A binder for this site on a type II toxin-antitoxin HicB family antitoxin from Desulfovibrionaceae faces a chemically mixed surface. Aromatic and aliphatic groups lie among exposed loop backbone and acidic side chains, so the binder must cover nonpolar patches without leaving buried polar groups unpaired. All structures and binding effects here are computed predictions, not experimental measurements.

Target sequence: MKFPVVICKSENTDYGAWLPDFPGCYPLSATLDGLLTEVQSAVEEWMEGQEPDKFPVPSSLDDVLKNEDAKGQTILLVDIDTSFLDTTTQRINITMPRYALNLIDKAAKKHGLTRSGFLVEAAKAYA

Starting minibinder, 71 residues: SPADKIIFLRELKKAFKEIGFSNKEAIDFVIELLKAKDIEDFKKRAEKILDEYIKDYPELIKELRELLKKV

In the starting model, binder helix 1 runs from target C8 across to Y26 and L28, while helix 2 meets target P23, Y26, W46 and E48. Each round mutates the parent, the best design up to that point, and is compared with it.

In round 1, I6V appears to improve predicted binding. The helix 1 isoleucine rests against target C8, G16, A17, W18 and Y26, and valine keeps all but C8. Binder P2 now reaches target Q73, and binder V30 reaches target G24, suggesting that the smaller branched side chain lets both helices settle closer. I6V is carried forward.

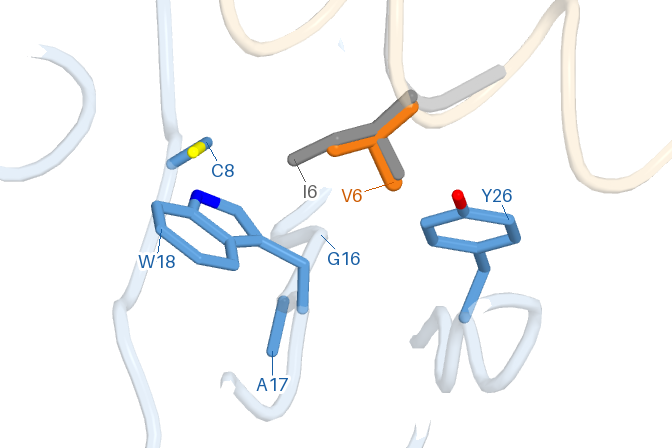
I6V with target C8, G16, A17, W18 and Y26, showing the old side chain in gray, the new one in orange and target residues in blue. In every panel, a dashed line is a polar contact in that particular model; the text counts only contacts that most of the models share.

Introducing K17Y/S22I in round 2 sharply decreases predicted affinity. In the parent, K17 on helix 1 forms a salt bridge with target E48, and loop residue S22 grazes target A125 and A127. Losing the charge pair may matter, but the variant cannot be placed reliably and neither mutation is isolated.

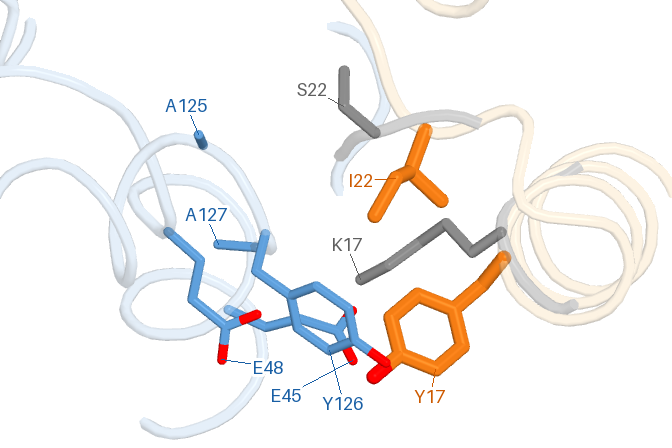
K17Y/S22I laid onto the parent's pose, with target E45, E48, A125, Y126 and A127.

Round 3 puts A3L/L34V in the binder: likely a poorer binder than the parent, by prediction. On helix 1, leucine keeps alanine's contacts with target C8 and T13 but loses K9, while position 34 on helix 2 only brushes target Y26 either way. Salt bridges form elsewhere, apparently without offsetting reduced helix 1 packing and a lost hydrogen bond from binder N23 to the target W46 backbone.

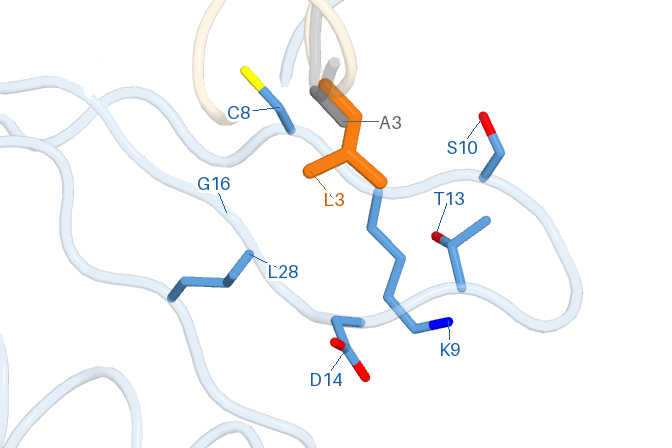
A3L with target C8, K9, T13 and neighboring residues.

Round 4 shows what A3S alone does to this binder: it lowers predicted affinity. Serine also retains target C8 and T13 and gives up K9. Its hydroxyl gains no hydrogen bond to the target, so it may shed water without compensation.

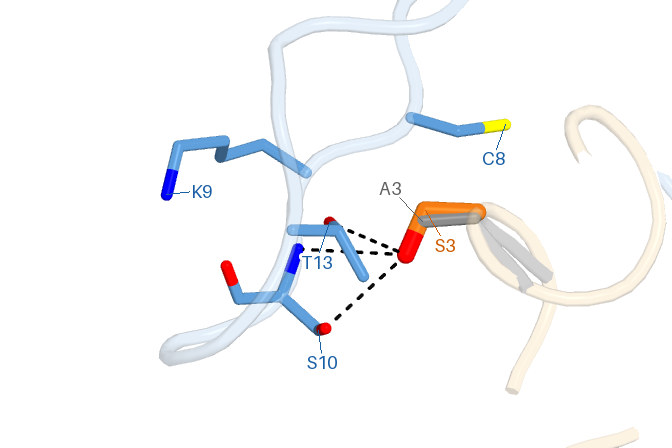
A3S with target C8, K9, S10 and T13.

If P2K/K13V, from round 5, is tested, it is expected to come out ahead of the parent. Near the start of helix 1, proline touches target C8 and Q73, whereas lysine hydrogen-bonds to the backbone of target E68 and K71 and lies against D69 and Q73. Binder K5 also gains a salt bridge with target D69. Further along, V13 gives up lysine's bonds to the target G24 backbone and E45 side chain. The new polar contacts plausibly outweigh that loss, although the individual effects are unresolved. Both mutations are carried forward.

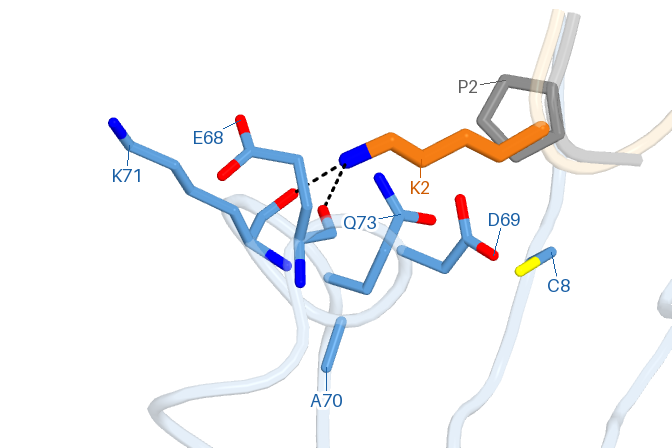
P2K with target C8, E68, D69, A70, K71 and Q73.

In round 6, A3D/V6S appears to impair predicted binding severely. The parent's A3 and V6 together cover a patch that includes target C8, W18 and Y26. No dependable pose emerges, and a charge and a hydroxyl are probably costly to bury against these largely nonpolar groups.

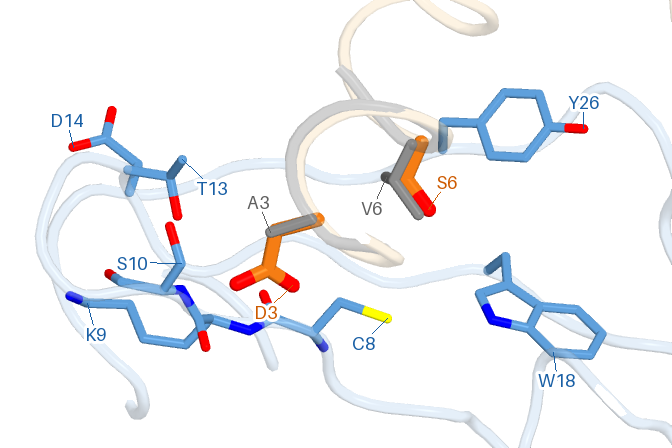
A3D/V6S laid onto the parent's pose, with target C8, K9, T13, D14, W18 and Y26.

Introducing R10L in round 7 greatly decreases computed affinity. The helix 1 arginine lies along target Y26 and L28 and hydrogen-bonds to the Y26 backbone. A leucine side chain cannot make that bond, a possible reason why the variant has no well-defined placement.

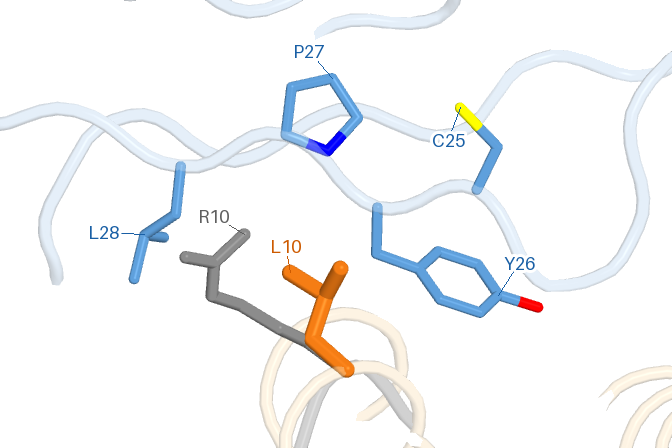
R10L laid onto the parent's pose, with target C25, Y26, P27 and L28.

Round 8 places A3D/L9A in the binder: likely a far poorer binder than the parent in the model. Aspartate brings charge to where A3 meets target C8, K9 and T13, and alanine truncates the helix 1 leucine that contacts target Y26. Either could be responsible, as the complex is too uncertain to interpret.

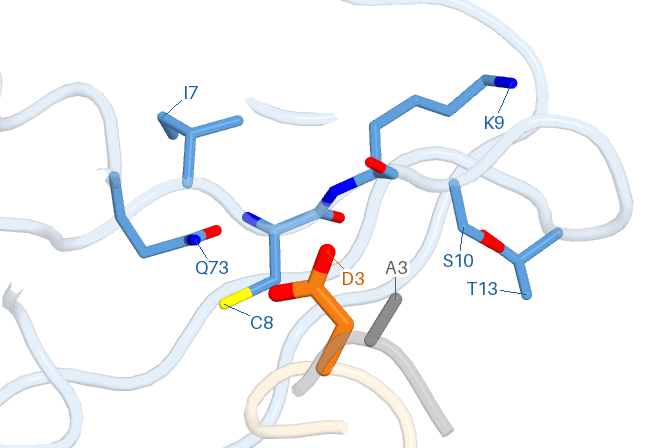
A3D laid onto the parent's pose, with target C8, K9, S10, T13 and Q73.

In round 9, the effect of R10I is a steep fall in predicted affinity. No trustworthy pose results. Like leucine, isoleucine lacks arginine's reach and its donor for the target Y26 backbone, which suggests that hydrophobic bulk is insufficient here.

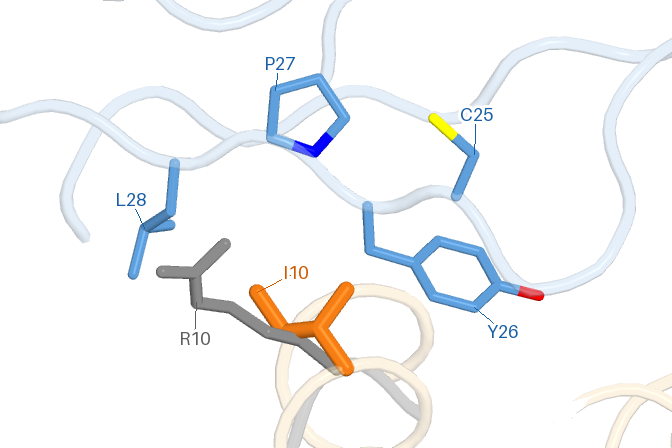
R10I laid onto the parent's pose, with target C25, Y26, P27 and L28.

If the round 10 pair K5A/I27R is tested, it is predicted to fall far behind the parent. Alanine removes the salt bridge to target D69. On helix 2, arginine keeps isoleucine's contact with target W46, adds P23 and hydrogen-bonds to Q50. However, binder V6 loses target W18, and binder N23 loses its bond to the target W46 backbone, so the local gains seem to come with a poorer overall fit.

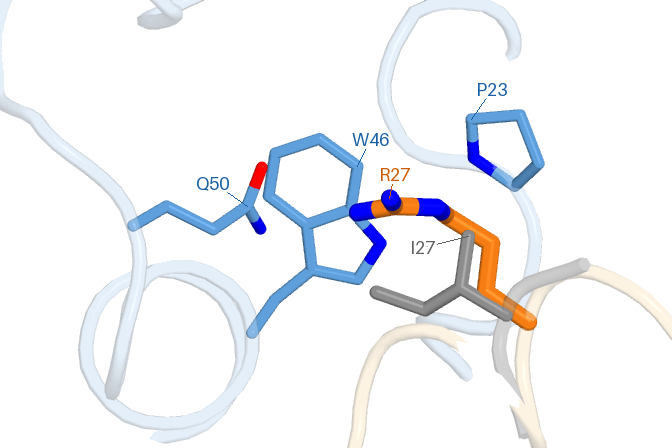
I27R with target P23, W46 and Q50.

In round 11, S1H/R10A appears to weaken modelled binding greatly. The terminal serine only skims target S10, and histidine finds no stable partner. A10 still touches target Y26 and L28 but lacks the backbone hydrogen bond. The binder shifts, drawing its K2 away from target K71 and Q73 and bringing its E11 near the like-charged target D14. This fits a role for R10 in holding helix 1 in register.

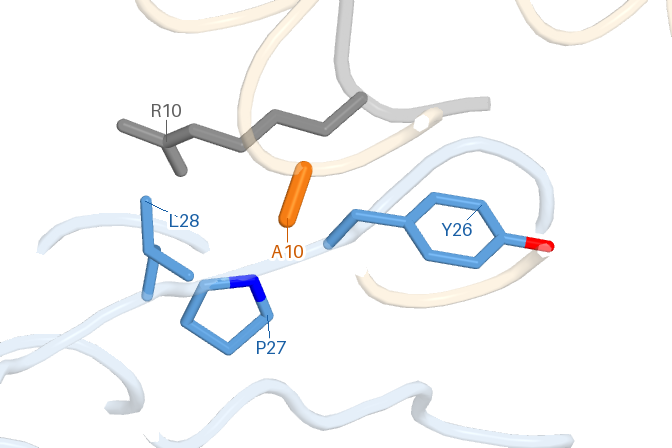
R10A with target Y26, P27 and L28.

Introducing L9Q in round 12 strongly decreases predicted affinity. Glutamine preserves leucine's contact with target Y26 and adds a hydrogen bond to it. Yet binder N23 loses its bonds to the target W46 and E48 backbone, and binder V30 leaves target G24. Leucine may therefore help position helix 2.

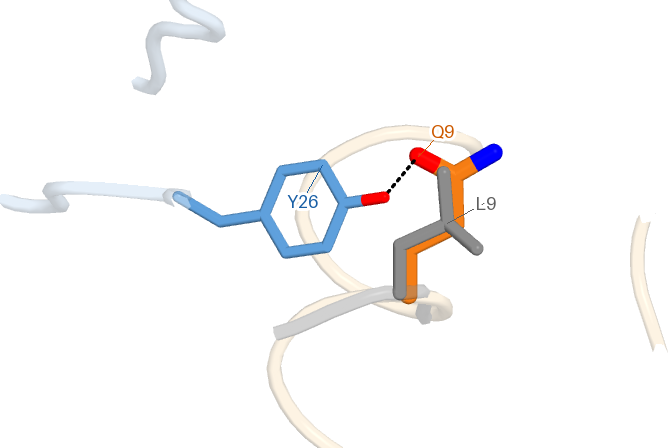
L9Q with target Y26.

Round 13 sets L9I/V30M in the binder: by prediction, likely a much poorer binder than the parent. Binder L9 and V30 meet target Y26 from different helices, with V30 also against target G24. Altered branching and a longer side chain might crowd this junction, but there is no reliable pose to confirm it.

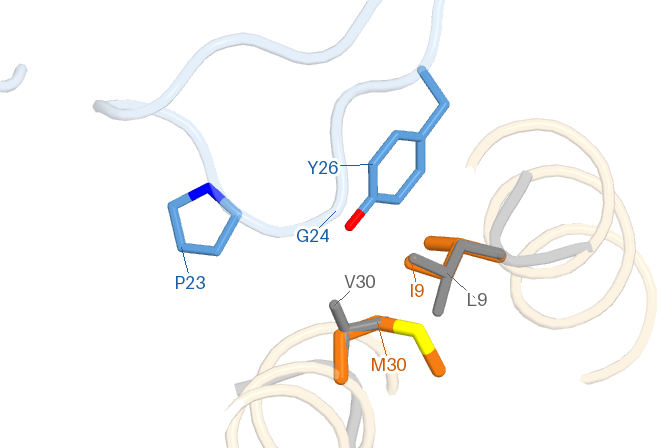
L9I/V30M laid onto the parent's pose, with target P23, G24 and Y26.

Round 14 shows what K2L/R10Y does: it lowers computed affinity drastically. Leucine cannot reproduce lysine's hydrogen bonds to the target E68 and K71 backbone, and rigid tyrosine is unlikely to mimic arginine at target Y26. These remain inferences from the parent, since the variant's placement is unresolved.

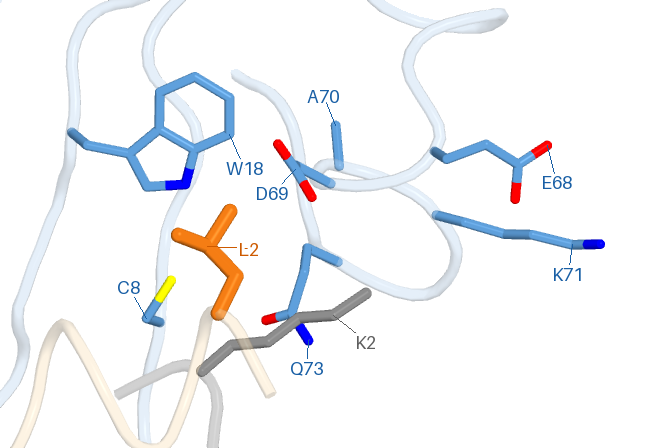
K2L with target C8, W18, E68, D69, K71 and Q73.

If L9F/N23A, from round 15, is tested, it is expected to finish far behind the parent. Phenylalanine stays on target Y26. On helix 2, alanine touches target E45 and E48 but forfeits asparagine's hydrogen bonds to the backbone of target E45, W46 and E48. Binder R10 trades its bond to target Y26 for a salt bridge with E45, while binder K5 and V30 lose target D69 and G24, respectively. Either mutation could drive this rearrangement.

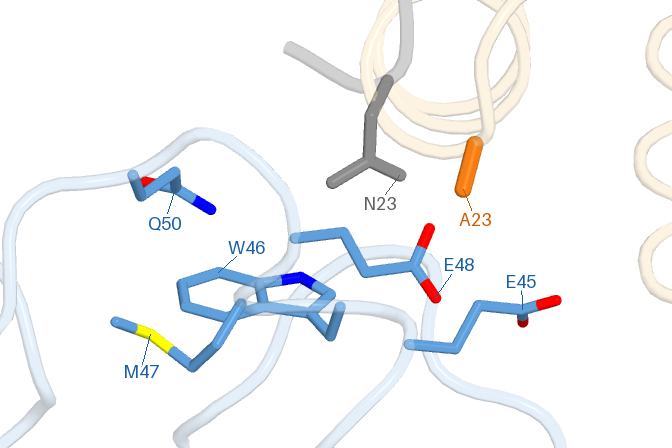
N23A with target E45, W46, M47, E48 and Q50.

In round 16, A3I/K24V appears to improve predicted binding. Isoleucine retains alanine's contacts with target C8, K9 and T13 and extends to G16. On helix 2, valine settles against target Q50, where lysine has no consistent partner. Binder V6 and I7 give up some packing, but the new nonpolar contacts may more than compensate. Neither mutation can be credited alone, and both are carried forward.

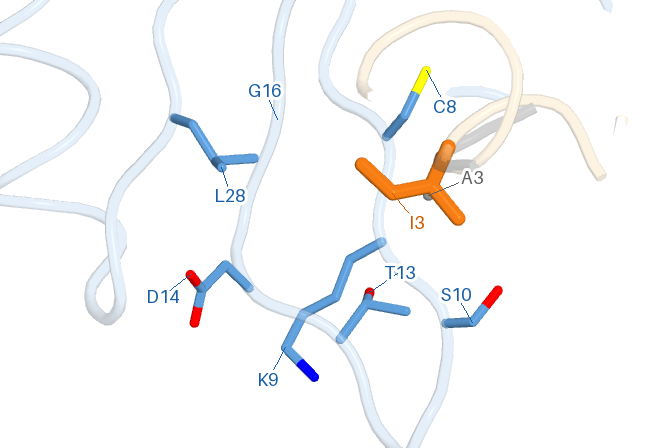
A3I with target C8, K9, T13, G16 and neighboring residues.

Introducing L9Y in round 17 greatly decreases predicted affinity. Tyrosine contacts target Y26 as leucine does, but binder V30 loses target P23, G24 and Y26. The larger ring plausibly props helix 2 away from this loop, at a cost that new contacts from binder K2 and V6 do not repay.

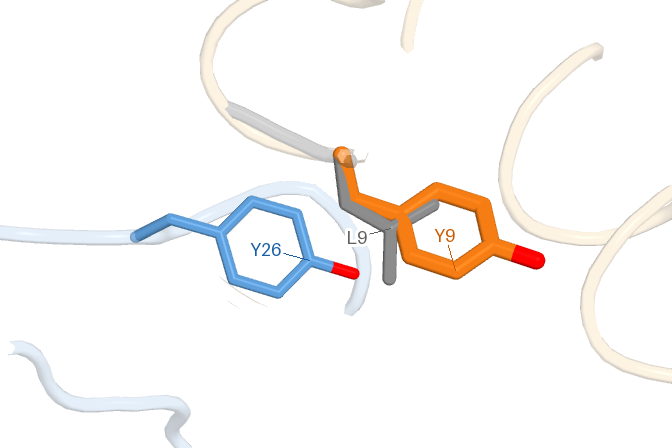
L9Y with target Y26.

The best design overall is the round 16 variant, P2K/A3I/I6V/K13V/K24V. It is predicted to bind far better than the starting design, and its interface is modelled with confidence.

Final sequence: SKIDKVIFLRELVKAFKEIGFSNVEAIDFVIELLKAKDIEDFKKRAEKILDEYIKDYPELIKELRELLKKV

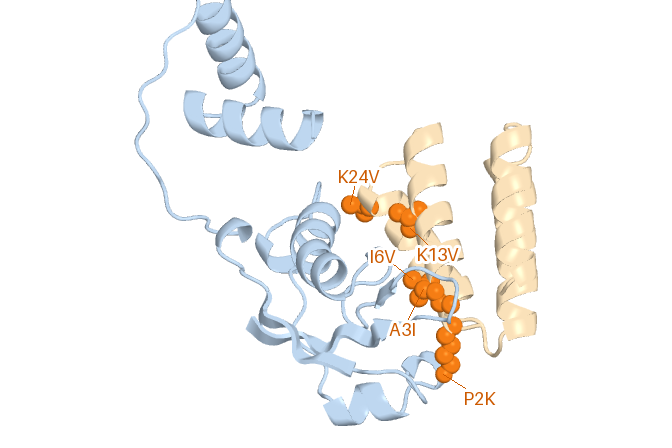
The final complex, with the target in pale blue, the binder in pale orange and side chains that differ from the start as orange spheres.

The predictions favor a binder that fits closely around target Y26 and hydrogen-bonds to exposed target backbone. On binder helix 1, this means a compact valine at position 6, leucine at 9 and arginine at 10, which supplies both packing and a backbone bond. Near the N terminus, the favored design has lysines at 2 and 5 facing the segment around target D69, and isoleucine at 3 against target C8, K9, T13 and G16. On helix 2, N23 bonds to the backbone around target W46, while nonpolar V24, I27, V30 and I31 cover target Q50, W46 and the loop from P23 to Y26. Support for K2, I3, K5 and the helix 2 residues rests on paired mutations or contacts alone.

The predictions disfavor replacing binder R10 with aliphatic residues and placing polar or aromatic side chains at position 9. Serine at 3 also fares poorly, as do pairs that put aspartate or leucine at 3, put serine at 6, or remove K2, K5, K17 or N23. An added hydrogen bond or salt bridge seems to offer little when it disturbs the seating of either helix.